User: I have a minibinder of 84 residues and its target, Ribonuclease X25 from Schistosoma, possibly a single domain of it.

Target: MHTLLIGLIVSSLCAMNHAQFWNRFMLDLIWTPSNCSAESKCDPPGGYNNFIIGGLWPVNSMGLTPTCQKKVNFDLSRLALVKDKLLNSWPDYHNKTMSPELWKWNYLKFGPCAVETRLIKNEFTYFLYAWIRWKKIDLLKKLEAKGIKPHDSKLQSKMAFEKALKEAYGFKALVICTENSGGLNSKLLEVIVCFNRTLRFADCPSVLGLTECPSEFIFPPYKSSEQ

Starting design: MTARELLEEFKREHEKQKRKYPDDPYWRPILEEWAAIVAVTDHLLAKGYYEQALFVLEEFVDDLPPEGRRLAEKIIRALREILR

Computed backbone of the complex, before any changes:
Amino acid sequence: MHTLLIGLIVSSLCAMNHAQFWNRFMLDLIWTPSNCSAESKCDPPGGYNNFIIGGLWPVNSMGLTPTCQKKVNFDLSRLALVKDKLLNSWPDYHNKTMSPELWKWNYLKFGPCAVETRLIKNEFTYFLYAWIRWKKIDLLKKLEAKGIKPHDSKLQSKMAFEKALKEAYGFKALVICTENSGGLNSKLLEVIVCFNRTLRFADCPSVLGLTECPSEFIFPPYKSSEQ
Amino acid sequence: MTARELLEEFKREHEKQKRKYPDDPYWRPILEEWAAIVAVTDHLLAKGYYEQALFVLEEFVDDLPPEGRRLAEKIIRALREILR
């Protein structure tokens, strides 16, 4: 225990030099129907019939956002040209009226690293490029074109899903599911697509502690509030 | 022609196409995307964010109809020259 802790401290100091160098953006894409229930109510009640943005995260090779030195501020009025687009692509899916607070939190947390790049200068460019990537990824449509569609009961192969993502975007993505509970199959929750510092597709890092999907999972359909 | 002058042609062509296809369900989403590209590019060029504007246009150029694509490609070339 003590020797392992000392080793971790020394490794952390060396890793802090590597960890302060970040080289990937993770774009988190959420399939909200998998996380709408009586205990986790969605707004709208069934969630969204598309993947939505959960975040755009500067990460190092360990999948962690380092502490970056630049100071940032958040001014909602500077998002005017993209606000309606963000309400569609990056809503707070539990309370849509809180979406500006979600954007503020994300930019204050991830903006200090993001503005180290040539393309992202402020909150406007941060959210503009997240929206552009979400729109051009067009994940649900691309999966559909590969024959991958939501289904109430048919199990989705992880291998087929990952192959479709690789074919569509050319790089490794991450596929994240809900926790398996009570013998029920896990459901697709998130897809993470990664980019280099100039926002071109790149392999996602292997991330310790992420709950990747099992070999088979449910990709549940969107259902209106009447379901 | 400068990137700004080409942007003004791009805006004028968008307005021309809007007048040609009022309330057309096929053209409306295409013209709305074109309007967004115009607004974002105009804003970025006004800030001197040339690389940022180039990224936007390169990502969306193939979504534009031929008249818009031709003008967007001219802006792209002008921006590439500035950034060379």

How does the design sit on the target?

Expert: It presents its second and third helices. From the second, V40, H43 and L44 cover the target's L81, F124 and L128, while Y49 in the next loop rests on the target's K121. From the third, E51, Q52 and F55 gather around the target's R118, L119, Y129 and L199. Further along, the binder's E59, F60 and D63 meet the target helix from W131 to K136. All structures and outcomes here are computed predictions, with nothing measured in an assay.

User: With that design as the running best, what does L to A at binder position 44 do?

Expert: It is predicted to diminish binding sharply. The binder's L44 lies against the target's F124, and with alanine the design cannot be placed reliably. The small side chain probably leaves that aromatic ring poorly covered.

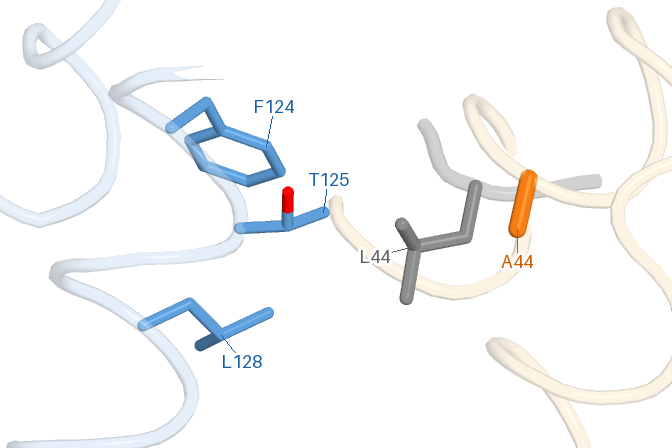
L to A at position 44, with the old side chain gray, the new one orange and the target's F124, T125 and L128 blue. Dashes in these pictures mark polar contacts in a single prediction; the text counts only contacts that most of the models share.

User: What about F to L at position 55 with E to D at position 59?

Expert: This mutant is predicted to bind far worse. The binder's F55 spans the target's L119, Y129 and L199, whereas leucine reaches only Y129. Aspartate keeps the salt bridge to the target's R133, but the binder's F60 and D63 lose the target's K136. Either swap could be responsible.

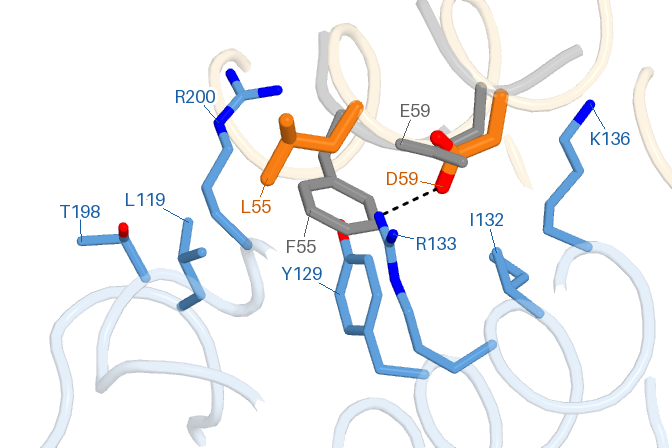
F to L at position 55 and E to D at position 59, near the target's L119, Y129, R133 and K136.

User: And F to L at position 55 with E to Q at position 59?

Expert: Predicted binding is again far worse. Leucine retains only the target's Y129, and glutamine gives up the salt bridge to the target's R133. Losing the aromatic ring may explain both results, though that swap is never isolated.

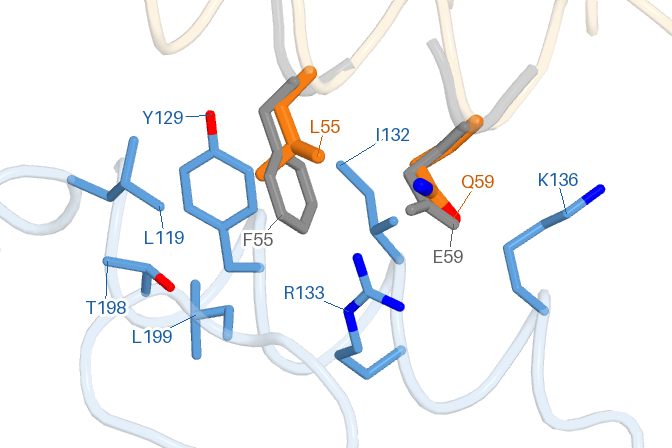
F to L at position 55 and E to Q at position 59, near the target's L119, Y129, R133 and L199.

User: How does E to R at position 59 with D to S at position 63 fare?

Expert: The pair is predicted to diminish binding greatly. The original acids pair with the target's R133 and K136, and the mutant has no dependable placement. Removing both while adding a positive charge plausibly clashes with this basic patch.

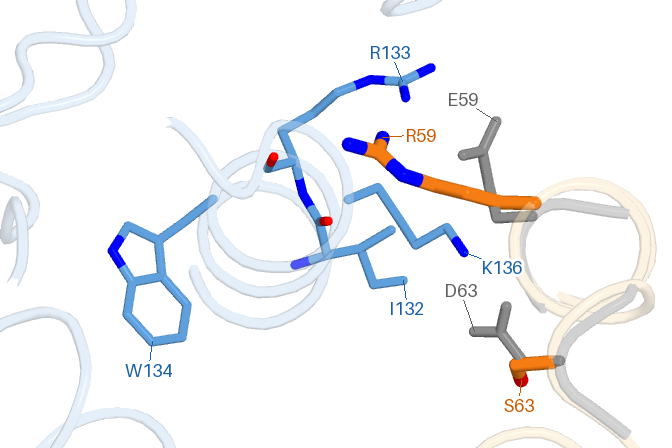
E to R at position 59 and D to S at position 63, overlaid on the earlier pose beside the target's R133 and K136.

User: What happens with E to R at position 33?

Expert: The design is expected to bind much worse. The binder's E33, in the second helix, only grazes the target's K135. Arginine might repel that lysine, but the mutant's position is too uncertain to show it.

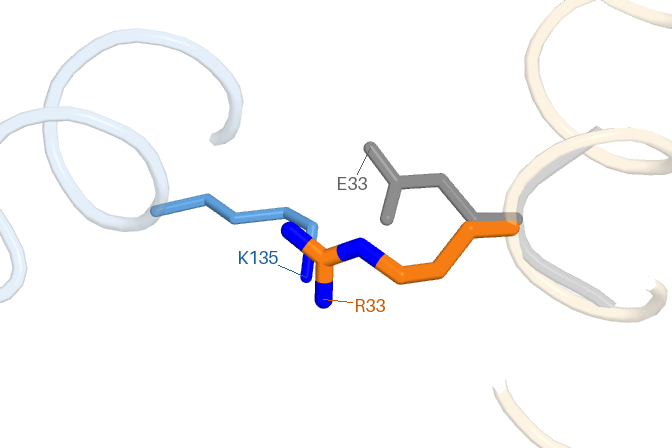
E to R at position 33, overlaid on the earlier pose beside the target's K135.

User: And E to R at position 59 alone?

Expert: That is also predicted to bind far worse. The salt bridge to the target's R133 is no longer possible, and no convincing arrangement emerges. This swap is sufficient by itself, probably because like charges repel.

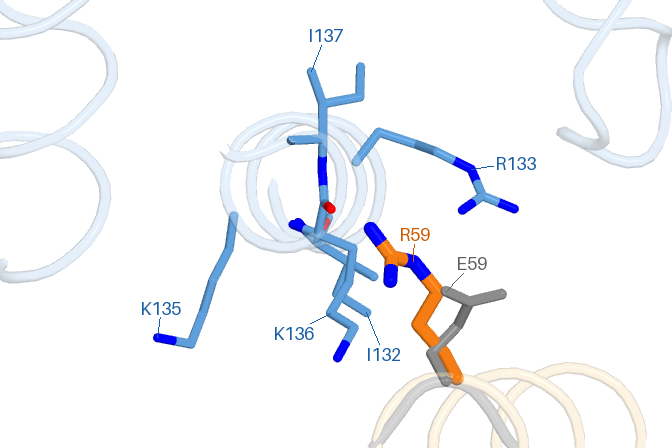
E to R at position 59, overlaid on the earlier pose beside the target's I132, R133 and K136.

User: What about E to D at position 33 with E to P at position 59?

Expert: Predicted binding is about the same, so the starting design remains the running best. Aspartate turns a glancing contact into salt bridges with the target's K85 and K135. Proline lies against the target's I132 and K136 but loses the bridge to R133, and the binder's F60 sheds much of its packing. Gains and losses may cancel.

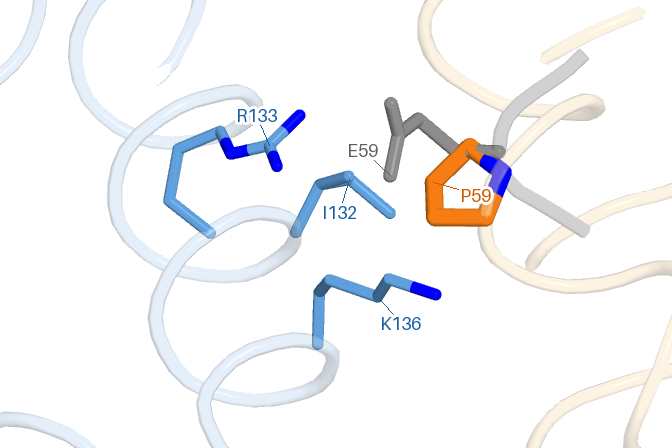
E to P at position 59, with the target's I132, R133 and K136.

User: What does A to D at position 36 do?

Expert: It is predicted to boost binding. Alanine, in the second helix, hardly reaches the target's K85, while aspartate rests against it and forms a salt bridge. Giving that lysine an opposite charge likely explains the gain. This mutant becomes the running best, and D36 carries forward.

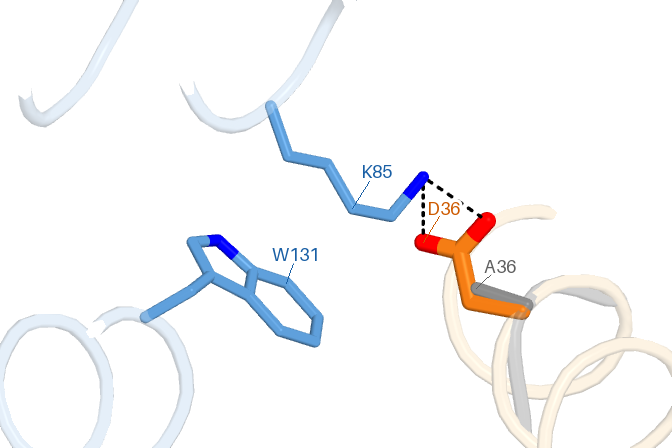
A to D at position 36, with the target's K85 and W131.

User: From there, what about F to E at position 60?

Expert: The mutant is predicted to bind worse. Phenylalanine covers the target's W131, I132, K135 and K136, whereas glutamate offers just a salt bridge to K135. A charge pair apparently cannot replace that broad nonpolar contact.

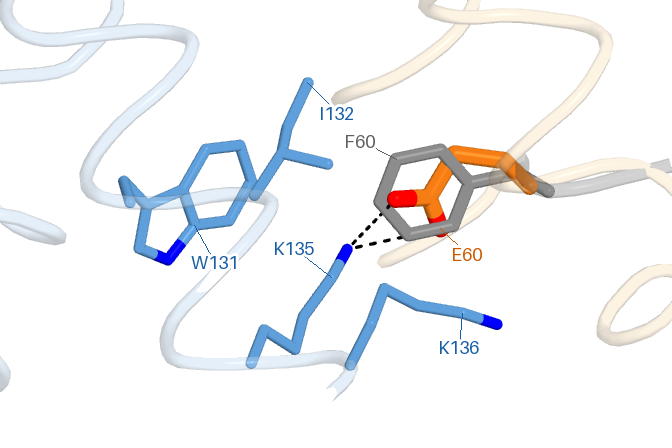
F to E at position 60, with the target's W131, I132, K135 and K136.

User: How about Q to E at position 52?

Expert: This swap is predicted to diminish binding. Glutamine's side chain hydrogen bonds to the target's backbone at R118 and L119. Glutamate cannot donate those bonds, and its new salt bridge to the target's K121 seems insufficient compensation.

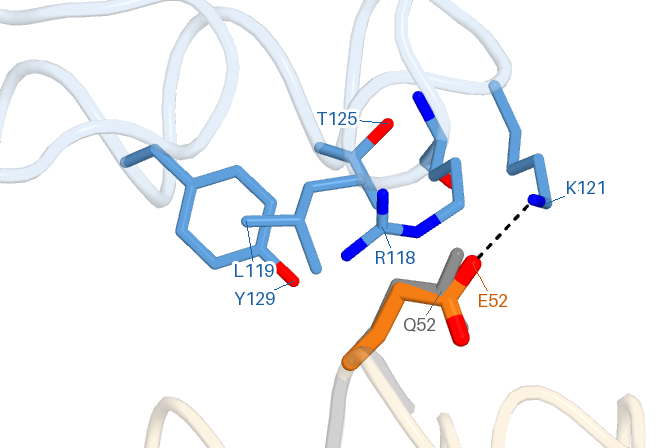
Q to E at position 52, with the target's R118, L119, K121 and Y129.

User: And D to N at position 36 with A to L at position 39?

Expert: Together they are predicted to bind far worse. Asparagine replaces the salt bridge to the target's K85 with a hydrogen bond, while leucine, like alanine, only brushes the target's L81. The lost charge is a plausible cause, but leucine's bulk may contribute.

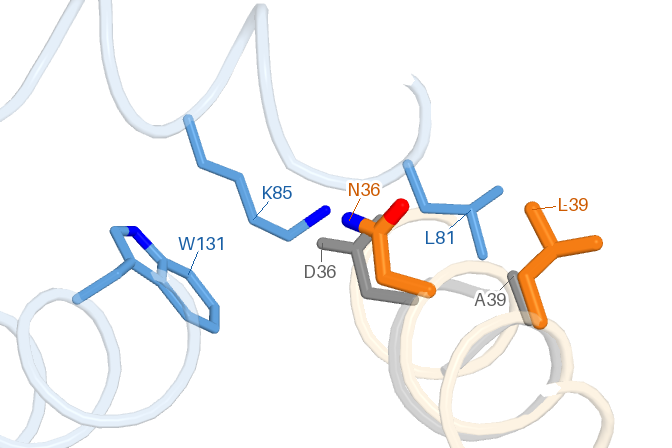
D to N at position 36 and A to L at position 39, with the target's L81, K85 and W131.

User: What comes of V to I at position 40 with F to Y at position 55?

Expert: The pair is predicted to boost binding, and both swaps join D36 in the running best. Isoleucine sits on the target's L128, as valine does. Tyrosine preserves the ring's contacts with the target's L119, Y129 and L199, adding hydrogen bonds to R133 and the backbone of L199. Those bonds may help, as may isoleucine's larger surface, but this mutant cannot separate them.

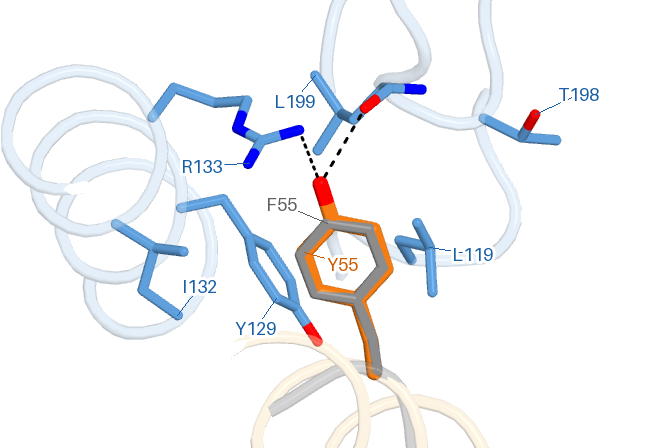
F to Y at position 55, with the target's L119, Y129, R133 and L199.

User: What about Q to R at position 52?

Expert: Much worse binding is predicted. Arginine leans on the target's L119 and K121 but loses glutamine's hydrogen bonds to the backbone of R118 and L119. The binder's Y49 also leaves the target's K121. Since either charge loses those bonds, the site seems suited to a neutral amide.

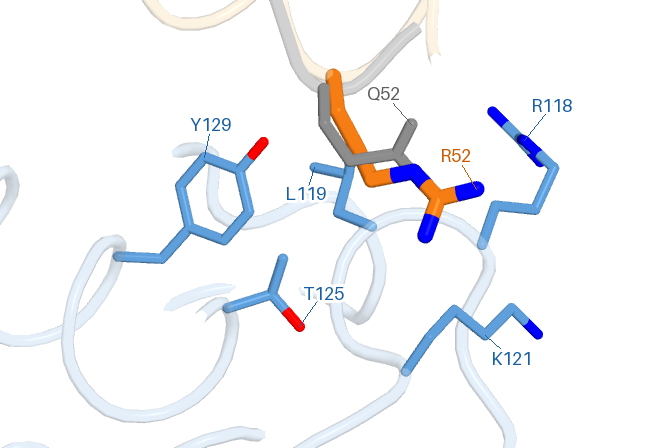
Q to R at position 52, with the target's R118, L119, K121 and Y129.

User: And Y to F at position 55 with E to M at position 59?

Expert: Predicted binding hardly changes, and the running best stands. Phenylalanine loses tyrosine's hydrogen bonds but touches the target's R200, which also pairs with the binder's E58. Methionine trades the salt bridge for packing against the target's R133 and K136. The new contacts may offset the missing ones.

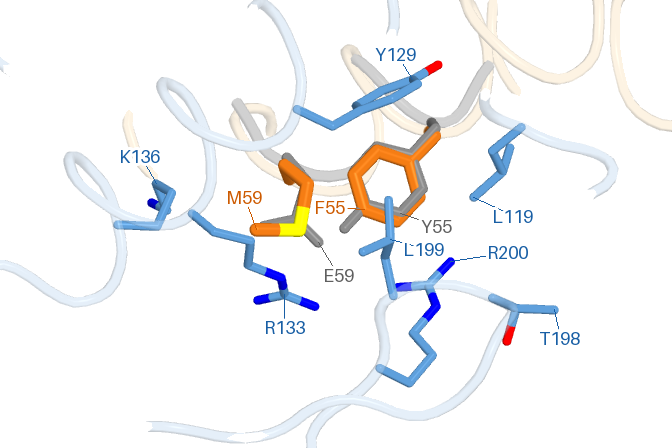
Y to F at position 55 and E to M at position 59, with the target's R133, K136, L199 and R200.

User: How does E to G at position 33 with D to Q at position 36 fare?

Expert: It is predicted to diminish binding severely. In the running best, these acids form salt bridges with the target's K135 and K85. Glycine makes no lasting contact, and glutamine keeps only a hydrogen bond to K85. Lost charge pairing probably matters, and glycine may also loosen the helix.

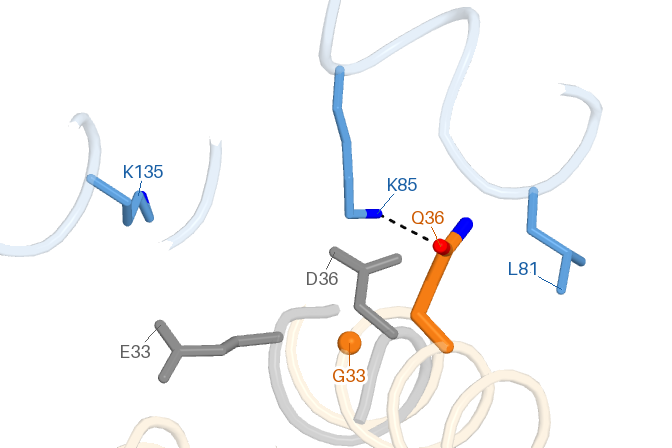
E to G at position 33 and D to Q at position 36, with the target's L81, K85 and K135.

User: What does A to S at position 39 do?

Expert: It is predicted to leave binding essentially unchanged, so alanine stays. Both small side chains merely skim the target's L81, suggesting little role at the interface.

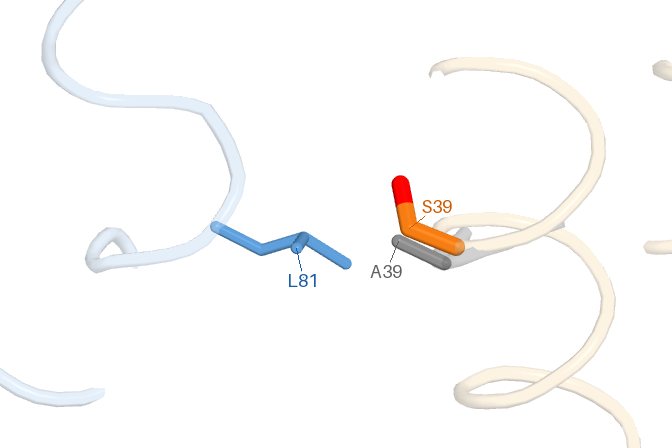
A to S at position 39, with the target's L81.

User: What about L to V at position 44 with D to G at position 63?

Expert: This mutant is predicted to bind far worse. The shorter valine scarcely reaches the target's F124, and glycine loses the salt bridge to the target's K136. Both also suit helices less well, so the blame cannot be assigned to one swap.

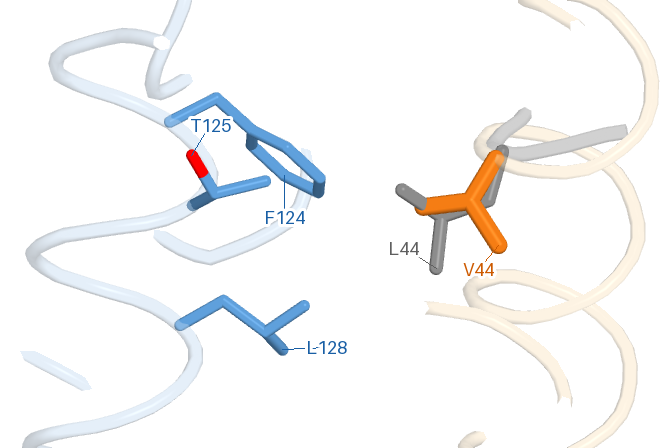
L to V at position 44, with the target's F124, T125 and L128.

User: And E to A at position 33 with E to Q at position 59?

Expert: These swaps are predicted to diminish binding. Alanine loses the packing and salt bridge with the target's K135, while glutamine turns the bridge to the target's R133 into a hydrogen bond. Reduced attraction to this basic surface is a likely cause, with each swap's share unknown.

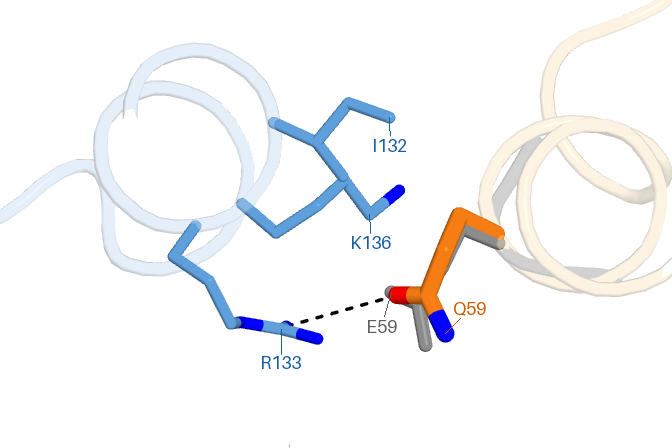
E to Q at position 59, with the target's I132, R133 and K136.

User: Which design is best overall?

Expert: The one carrying A to D at position 36, V to I at position 40 and F to Y at position 55. It is predicted to bind far better than the start, with a confidently modelled interface.

Final design: MTARELLEEFKREHEKQKRKYPDDPYWRPILEEWADIVAITDHLLAKGYYEQALYVLEEFVDDLPPEGRRLAEKIIRALREILR

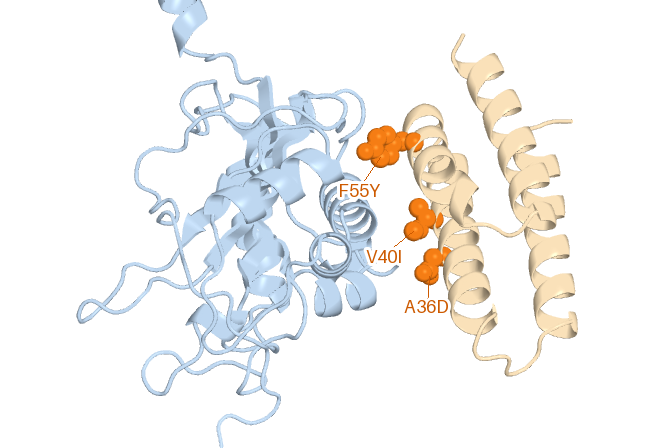
The whole final complex, with the target pale blue, the binder pale orange and the side chains that differ from the start as orange spheres.

User: What does this target want from a binder?

Expert: The predictions favor a nonpolar core bordered by acids. In the core, the binder's I40, H43 and L44 cover the target's L128, L81 and F124. An aromatic ring at binder position 55 spans the target's L119, Y129 and L199, with tyrosine adding hydrogen bonds, and another at 60 covers the target's W131 and I132. Glutamine at binder position 52 supplies a neutral amide for the target's backbone.

Around that core, the binder's E33, D36, E51, E59 and D63 pair with the target's K135, K85, R118, R133 and K136, respectively. The clearest predicted gain comes from the acid at 36. Position 59 is more flexible, accepting methionine or proline alongside other swaps, and 39 takes alanine or serine.

The predictions argue against arginine at 33 or 59, either charge at 52, an acid at 60 and a smaller side chain at 44. Less certainly, because the evidence comes from paired swaps, they also disfavor leucine at 55 and removing the acids at 33, 36 or 63.